Designing an antibody Fv against ribonuclease I

This site on Enterobacteriaceae ribonuclease I poses a mixed chemical problem. A strand offers backbone groups for hydrogen bonding, while nearby helices and loops present both greasy and polar side chains, so a binder has to displace water without leaving polar groups unpaired. All structures and binding effects here are predicted by computation, not measured in a laboratory.

Target sequence: MPNTVACFGFDPDAYFGTMVRLNQEIKESEAGKFLADNYGKTVSRRDFDAAFAKSWGKENVKAVKLTCQGNPAYLTEIQISIKADAINAPLSANSFLPQPHPGNCGKTFVIDKVGY

Starting Fv: VH: EVQLVESGAEVKKPGASVKVSCKASGYGASDASIHWVRQAPGQRLEWMGWIFLESGRTKYSQKFQDRVTITRDTSASTAYMELSSLRSEDTAIYYCARVDLYYVLTGSSLRLIEGFYWGQGTLVTVSS VL: QSALTQPASVSGSPGQSITISCTGTSSDVGLYDSVSWFQQHPGKAPKLMLYDVSKRASGVSSRFSGSKSGNTASLTISGLQAEDEADYYCSSMTYDLIYVFGGGTKLTVL

Predicted structure:
Amino acid sequence: MPNTVACFGFDPDAYFGTMVRLNQEIKESEAGKFLADNYGKTVSRRDFDAAFAKSWGKENVKAVKLTCQGNPAYLTEIQISIKADAINAPLSANSFLPQPHPGNCGKTFVIDKVGY
Amino acid sequence: EVQLVESGAEVKKPGASVKVSCKASGYGASDASIHWVRQAPGQRLEWMGWIFLESGRTKYSQKFQDRVTITRDTSASTAYMELSSLRSEDTAIYYCARVDLYYVLTGSSLRLIEGFYWGQGTLVTVSS
Amino acid sequence: QSALTQPASVSGSPGQSITISCTGTSSDVGLYDSVSWFQQHPGKAPKLMLYDVSKRASGVSSRFSGSKSGNTASLTISGLQAEDEADYYCSSMTYDLIYVFGGGTKLTVL
């Protein structure tokens, strides 16, 4: 059964708790540390990807879509694709689903507050 | 990007069988499903069954369960649909569709996403 | 045998809005927010237009919108254009995780 709000039986506490736990795991990863260490700074996509790969593996860098706005480009959203059957366990290298589109941030961008 | 390539058109006689292939290329979820859906001329889309590529589990519609077999070859990223004991009313376009289920996490949301990717269709003509 | 009921046809003039209904049951349309809408031009494979009731697929015009009330989902096309003339199908996931399809609606732009 999918792990949607509907699959959670309209239990917003279970849904919210899962979202908070997963975001905490990302925050505590090397990618989360990279974001915290570089807040307000211009960084390269390559260096962000290297940080993500340090925790989750190079193959999983493609699970991350970065959305930027403005000129200079400010990072406004990070989308991470996670396999449906991985949602209820701690994240591992097997949890992620590579996607074809890396987003619109280009080679460099400024780190902004994105919820991690 | 996910692309589905189906095998070429077939002309069959009543009583024969047909086997249509559906090759997935590009990336996708490891336990994605391939659905088989047909459309006779002037008719609606008609679901026939599915297979999960990783596990090989299948489910068939009740209408087709006695005549359809869905299989896969994981090394070739290919699913197959075989329909036996063909009749003229089996003349249709046979589509495969890949369905991926995954979550997208942001700092403020967790959303279930359904990916739907359709093949080009395979025309099967059953005539004497 | 069809799980989802759609009108056989609808028509409209360029610039008008039209709505296509998709009625199921509490075990499909009414159970999950998993309704999808597909557009099919003659001789082509179906193209995903909307998913999760109201979310537009990539590259789909904002003229296409979707909603659901109870066991009935709706596709609304505003600012009707000639290229919108096509067959439209809905689908929904059922409680046992298969998909069921509507019978399709032929949209004619007059």
């Amino acid at each position: 059964m999918p792990n949607t709000v509907a699959c959670f039986g309209f239990d917003p506490d279970a849904y919210f708790g899962t979202m908070v736990r997963l975001n905490q795991e990302i925050k505590e990863s090397e990618a989360g540390k990279f974001l915290a260490d570089n807040y307000g700074k211009t960084v390269s996509r390559r260096d962000f990807d290297a940080a993500f790969a340090k925790s989750w593996g190079k193959e999983n860098v493609k699970a991350v879509k970065l959305t930027c706005q403005g000129n200079p480009a400010y990072l406004t959203e990070i989308q991470i694709s996670i396999k449906a059957d991985a949602i209820n366990a701690p994240l591992s290298a097997n949890s992620f689903l590579p996607q074809p589109h890396p987003g619109n941030c280009g080679k460099t961008f400024v780190i902004d507050k994105v919820g991690y | 990007e996910v692309q589905l390539v189906e095998s070429g058109a077939e002309v069959k006689k009543p009583g024969a069988s047909v086997k249509v292939s559906c090759k997935a290329s590009g990336y996708g979820a490891s336990d994605a499903s391939i659905h088989w859906v047909r459309q006779a001329p002037g008719q609606r889309l008609e679901w026939m069954g599915w297979i999960f590529l990783e596990s090989g589990r299948t489910k068939y519609s009740q209408k087709f369960q006695d005549r359809v077999t869905i299989t896969r070859d994981t090394s070739a990223s290919t699913a197959y649909m075989e329909l036996s004991s063909l009749r003229s009313e089996d003349t249709a376009i046979y589509y495969c569709a890949r369905v991926d289920l995954y979550y997208v996490l942001t700092g403020s949301s967790l959303r279930l996403i359904e990916g739907f990717y359709w093949g080009q269709g395979t025309l099967v003509t059953v005539s004497s | 045998q069809s799980a989802l009921t759609q009108p056989a046809s609808v028509s409209g003039s360029p610039g008008q809005s039209i709505t296509i209904s998709c009625t199921g049951t509490s075990s499909d349309v009414g159970l999950y927010d998993s309704v999808s809408w597909f557009q099919q031009h003659p001789g082509k494979a179906p193209k995903l237009m909307l998913y999760d009731v109201s979310k537009r697929a990539s590259g789909v015009s904002s003229r296409f919108s979707g909603s659901k009330s109870g066991n009935t989902a709706s596709l609304t096309i505003s600012g009707l254009q000639a290229e919108d003339e096509a067959d439209y199908y809905c689908s929904s996931m059922t409680y046992d995780l298969i998909y069921v399809f509507g019978g399709g609606t032929k949209l004619t732009v007059l």

Numbering is sequential along each chain. Binder residues carry VH or VL, and all others belong to the target. Initially, CDR-H3 lies along the strand, with backbone hydrogen bonds from VH Tyr103 to Ile82 and from VH Leu105 to Ile80. Each trial edits the best design so far, called the reference.

Trial 1 makes VL Y95F, at a CDR-L3 tyrosine with no consistent target contact. Predicted affinity is essentially unchanged, and the edit is dropped. The phenylalanine finds no lasting partner either, so the hydroxyl seems to matter little in this pose.

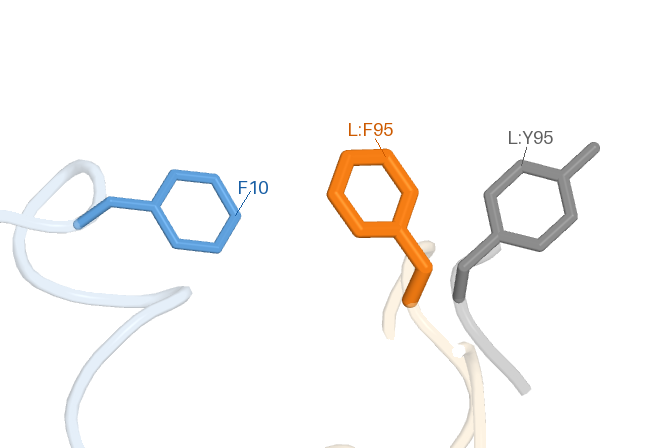
VL Y95F is overlaid near target Phe10, with the old side chain gray, the new one orange and the target blue. Throughout, dashed lines are the polar contacts of just the one model drawn; the text follows the consensus of the predictions, so the two can differ.

Trial 2 combines VH Y103F, VH G115I and VL Y95F. Of the old residues, only VH Tyr103 engages the target, resting on Ala84 and Ile87 beside its backbone bond. The variant comes out ahead in the prediction and becomes the reference. VH Phe103 keeps those interactions and adds Val5 and Phe8, VL Phe95 reaches Ala6 and Phe10, and VH Ile115 stays off the target. Greater hydrophobic burial is a plausible reason, though no single edit can take the credit.

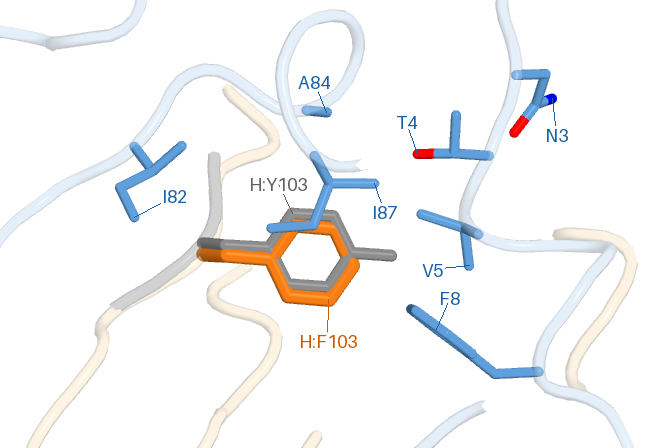
VH Y103F is shown with target Val5, Phe8, Ile82, Ala84 and Ile87.

Trial 3 makes VH Y102F, VH F103Y, VH G107A and VL F95R. Beforehand, VH Tyr102 lies against Ser81, Leu97 and Gln99, the VH Gly107 backbone bonds to Asn23, and both phenylalanines sit as just described. The prediction is about level, so the reference stays. Both swapped rings keep most or all of their partners, VH Ala107 adds Gly115 and Tyr116, and VH Phe52 meets Val5, but VL Arg95 only grazes Phe10. Gains and losses may cancel.

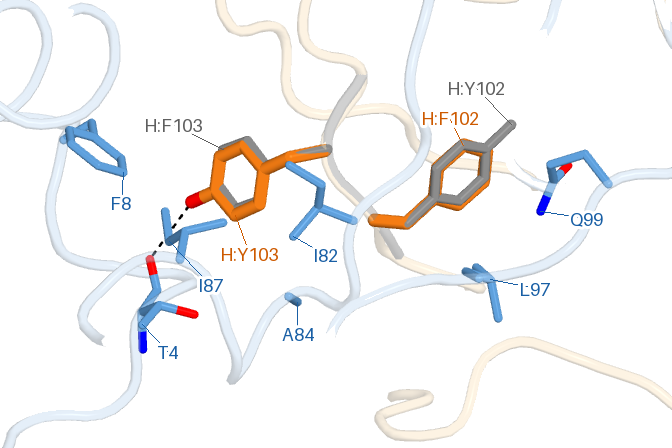
VH F103Y and VH Y102F appear with target Phe8, Ile87, Leu97 and Gln99.

Trial 4 makes VH F103P, VH L105A, VH L110A and VL F95W. Besides the two phenylalanines, this replaces VH Leu105, which touches Leu22, Asn23 and Ile82, and VH Leu110, which covers Phe8, Tyr15, Thr18, Met19 and Ile87. Predicted affinity decreases sharply, and no reliable pose emerges. Proline lacks the amide hydrogen used in strand pairing, and the alanines remove hydrophobic bulk; either could contribute.

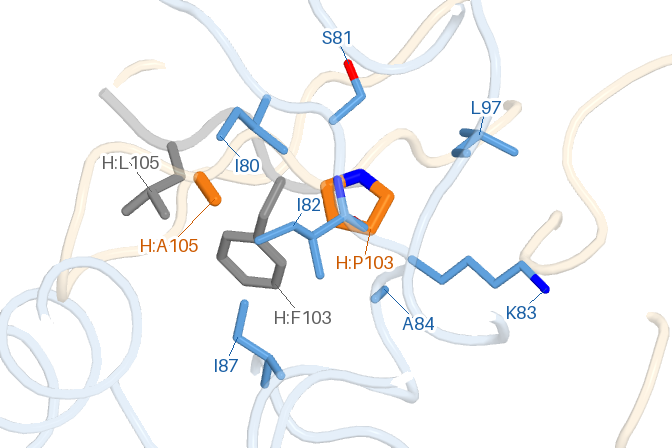
VH F103P and VH L105A are laid onto the reference pose beside target Ile80, Ile82 and Ile87.

Trial 5 makes VH F103D alone, replacing the ring that contacts Val5, Phe8, Ala84 and Ile87. The edit is computed to be strongly unfavorable, and the complex can no longer be placed with confidence. Aspartate probably fails by removing the ring's packing and putting a charge, costly to dehydrate, among nonpolar groups.

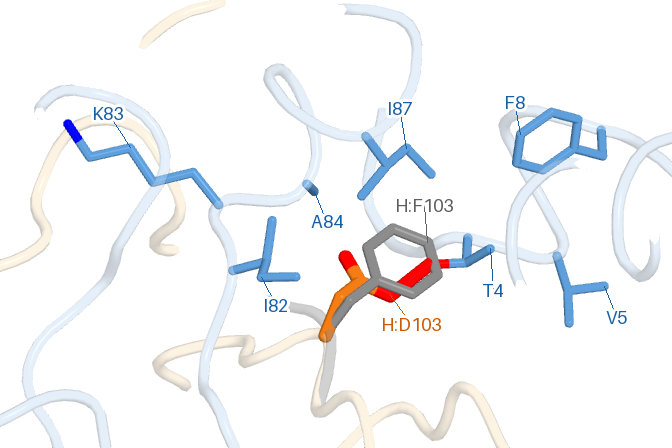
VH F103D is shown among target Val5, Phe8, Ala84 and Ile87.

Trial 6 makes VH L105Y, VH T106L, VH S108F and VL S27Y. VH Leu105 sits between helix and strand, while VH Thr106 touches Glu77 and Gln79 and bonds through backbone to Asn23. VH Ser108 skims Met19 and Asn23, and VL Ser27 has no regular partner. The variant comes out far behind in the prediction, with its placement uncertain. Larger side chains may crowd the loop against the target.

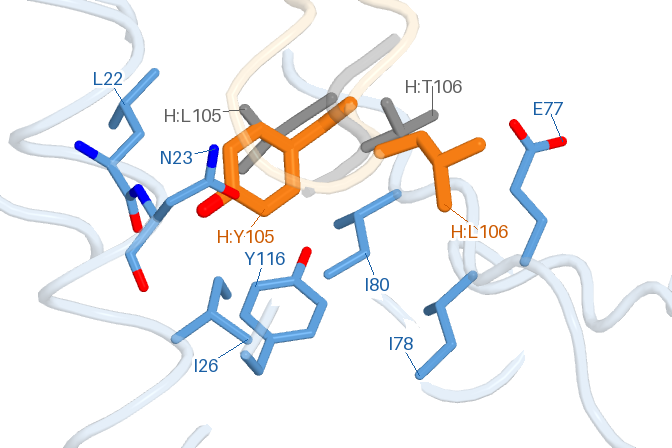
VH L105Y and VH T106L are laid onto the reference pose near target Leu22, Asn23, Glu77 and Ile80.

Trial 7 makes VH L101E, where the leucine only brushes Ala84. Predicted affinity increases, and the edit is carried forward. The glutamate makes just marginal contact with Val5 and Ala84, so the contacts do not explain the gain.

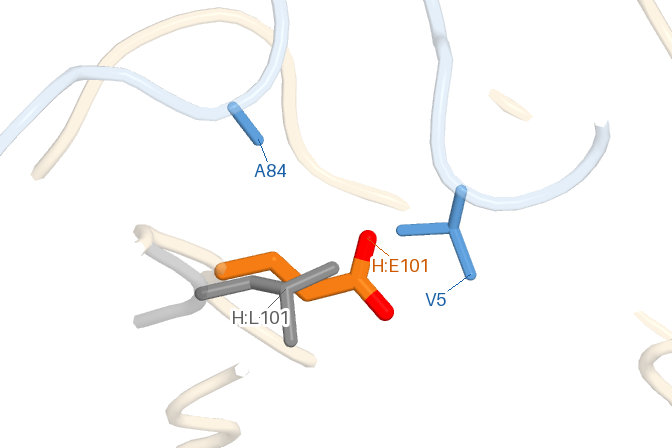
VH L101E appears beside target Val5 and Ala84.

Trial 8 makes VH S55G, VH S108R, VH S109W and VH R111I. VH Ser55 hydrogen-bonds to Asn3, the other serines lightly touch the helix around Met19, and VH Arg111 grazes Tyr15 and Gln79. The set is computed to be very unfavorable and gives no dependable pose. The lost hydroxyl in CDR-H2 or the added bulk beside the helix could be responsible.

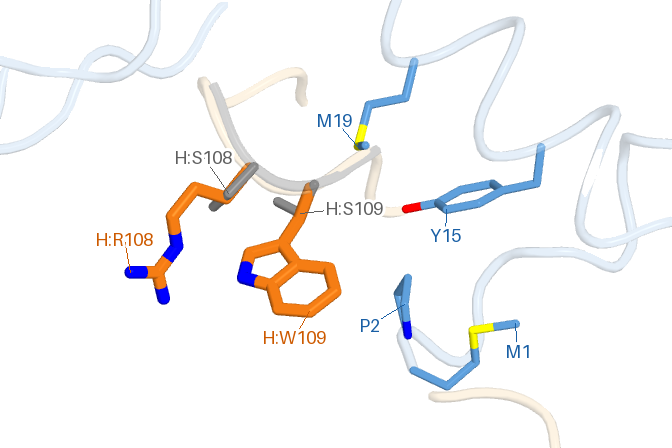
VH S109W and VH S108R are shown with target Met1, Pro2, Tyr15 and Met19.

Trial 9 makes VL D28N, at a CDR-L1 aspartate that does not engage the target. The edit is computed to be roughly neutral and is not kept. The asparagine is likewise unengaged, and a new contact between VL Asp96 and Phe10 brings no evident benefit.

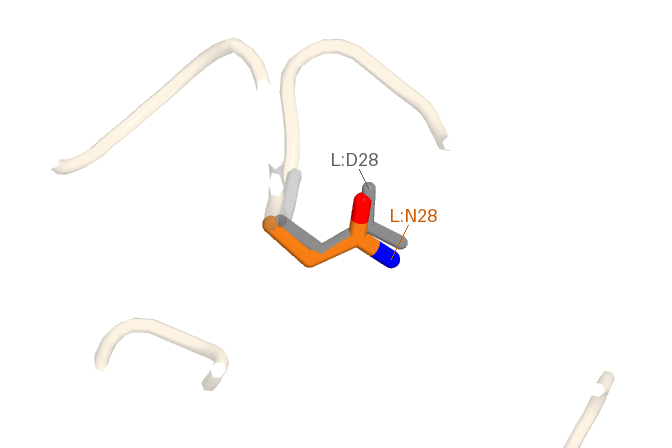
VL D28N is overlaid on the old binder, with no target residue near enough to draw.

Trial 10 makes VH R57K, VH E101L, VH Y102K and VH F103Y. VH Arg57 brushes Asn3, and VH Glu101 brushes Val5 and Ala84. VH Tyr102 covers Ser81 and Leu97 and hydrogen-bonds to Gln99, while VH Phe103 meets Phe8, Ala84 and Ile87. Predicted affinity decreases greatly, leaving the binding mode unresolved. Since VH Leu101 and VH Tyr103 both occur in the starting complex, losing the ring at VH 102 is a likely suspect, though it is not isolated.

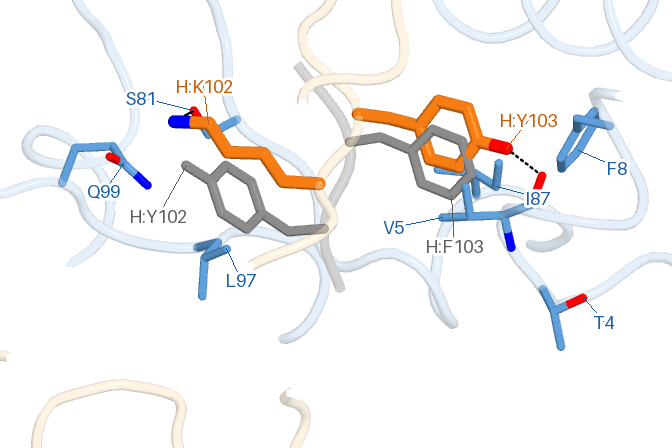
VH F103Y and VH Y102K appear with target Phe8, Ser81, Ile87, Leu97 and Gln99.

Trial 11 makes VH D31R, at a CDR-H1 aspartate in slight contact with Asn3 and Asp85. It comes out behind in the prediction. The arginine settles on Ala84 and the pose moves, so VH Phe103 gains Thr4 while VH Tyr102 loses its packing on Gln99. A positive charge near Asp85 looks attractive, but the rearrangement seems to cost more than it returns.

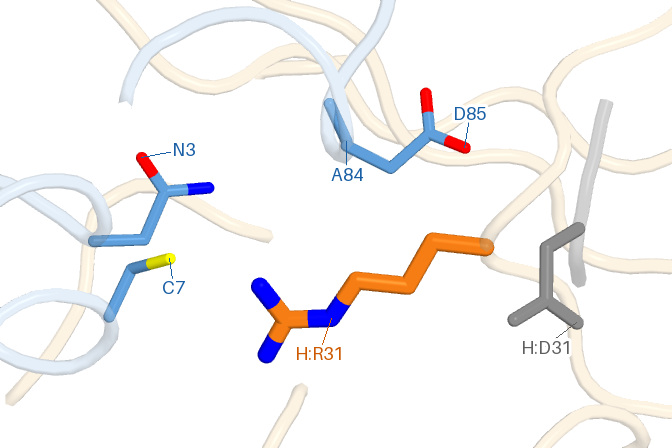
VH D31R is shown near target Asn3, Cys7, Ala84 and Asp85.

Trial 12 makes VH G107L, VH S109G, VL D28N and VL Y99A. VH Gly107 has its backbone bond to Asn23, VH Ser109 skims Met19, and neither VL residue holds a target contact. Predicted affinity increases substantially, and all four edits enter the reference. VH Leu107 gives up the Asn23 bond and lies against Gly115 and Tyr116, VH Gly109 grazes Tyr15 and Met19, and the edited VL positions remain unengaged. The Fv also repositions, bringing VH Phe52 onto Ala84 and Asp85 and letting VH Ser55 hydrogen-bond to Asp85. Leucine may supply useful packing while glycine lets the loop adjust, but their contributions cannot be separated from those of the VL edits.

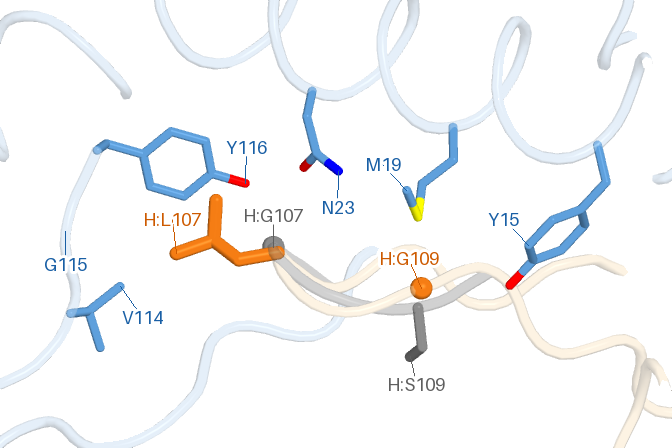
VH G107L and VH S109G appear with target Tyr15, Met19, Asn23, Gly115 and Tyr116.

Trial 13 makes VH S55T, VH L110Y, VL L31I and VL F95D. VH Ser55 bonds to Asp85, and the others now gather around Tyr15, with VH Leu110 also on Thr18, Met19 and Leu22, and VL Phe95 also on Ala14 and Thr18. The combination is computed to be highly unfavorable, without a trustworthy pose. Extra bulk and a new charge plausibly disrupt the hydrophobic cover over this helix.

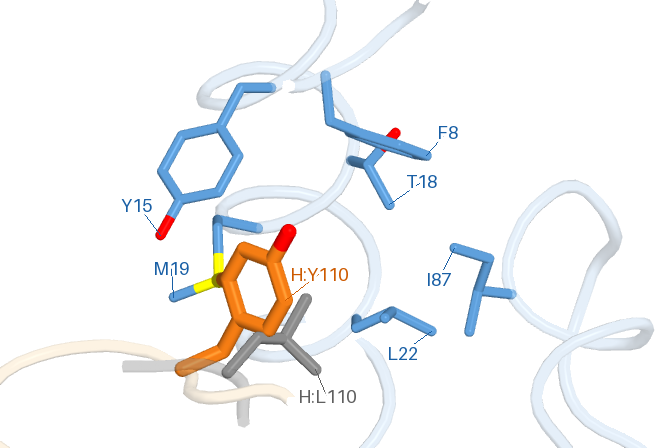
VH L110Y is shown with target Tyr15, Thr18, Met19 and Leu22.

Trial 14 makes VH D31E, VH S55T and VL F95Y. The old residues contact Lys83, Asp85 and the Tyr15 helix, respectively. The variant comes out far behind in the prediction. In an altered pose, both edited VH residues disengage, VH Phe52 leaves Ala84 and Asp85, and VL Leu31 leaves Tyr15. VL Tyr95 moves to Gly9 and Phe10, pairing its backbone with Gly9. Even conservative edits can apparently combine to displace contacts on both chains.

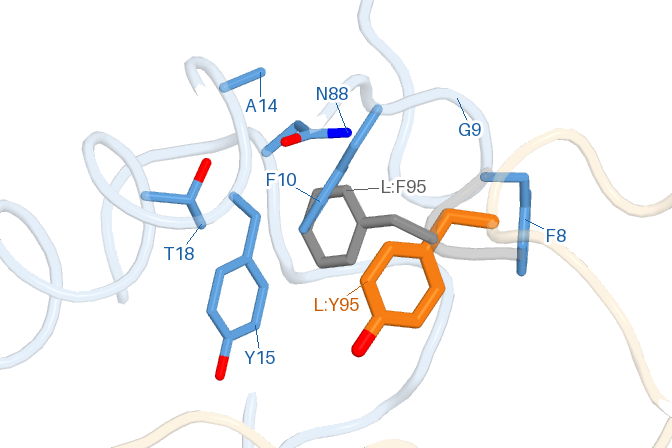
VL F95Y appears with target Gly9, Phe10, Ala14, Tyr15 and Thr18.

The best design is that of trial 12, far ahead of the start in the prediction. It carries L101E, Y103F, G107L, S109G and G115I in VH, and D28N, Y95F and Y99A in VL.

Final Fv: VH: EVQLVESGAEVKKPGASVKVSCKASGYGASDASIHWVRQAPGQRLEWMGWIFLESGRTKYSQKFQDRVTITRDTSASTAYMELSSLRSEDTAIYYCARVDEYFVLTLSGLRLIEIFYWGQGTLVTVSS VL: QSALTQPASVSGSPGQSITISCTGTSSNVGLYDSVSWFQQHPGKAPKLMLYDVSKRASGVSSRFSGSKSGNTASLTISGLQAEDEADYYCSSMTFDLIAVFGGGTKLTVL

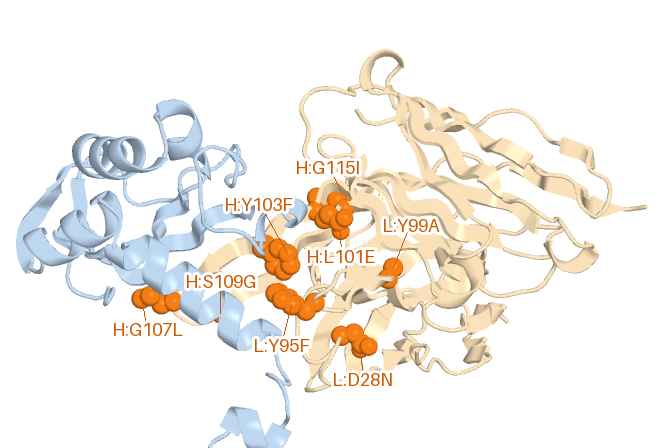
The final complex shows the target in pale blue and the binder in pale orange, with side chains changed from the start as orange spheres.

The predictions favor a CDR-H3 that pairs its backbone with Ile80 and Ile82 and covers the neighboring surface with nonpolar side chains. That means an aromatic ring at VH 102 against Leu97 and Gln99, another at VH 103 against Ala84 and Ile87, and leucine-sized residues at VH 105 and VH 110 against the Leu22 helix. The best model also places VH Leu107 on Tyr116, with a flexible VH Gly109 nearby, and retains VH Glu101, whose benefit is unexplained.

Around this loop, the predictions favor VL Leu31, VL Tyr32 and VL Phe95 over Tyr15, and polar partners for Asp85: a hydrogen bond from VH Ser55 and a salt bridge from VH Arg57. The clearest things to avoid are aspartate at VH 103 and arginine at VH 31. Grouped edits also argue, less specifically, against proline in the paired strand, lysine at VH 102, resizing the leucines at VH 105 and VH 110, adding bulk at VH 108 and VH 109, and disturbing VH Ser55 and VL Phe95 in the final pose.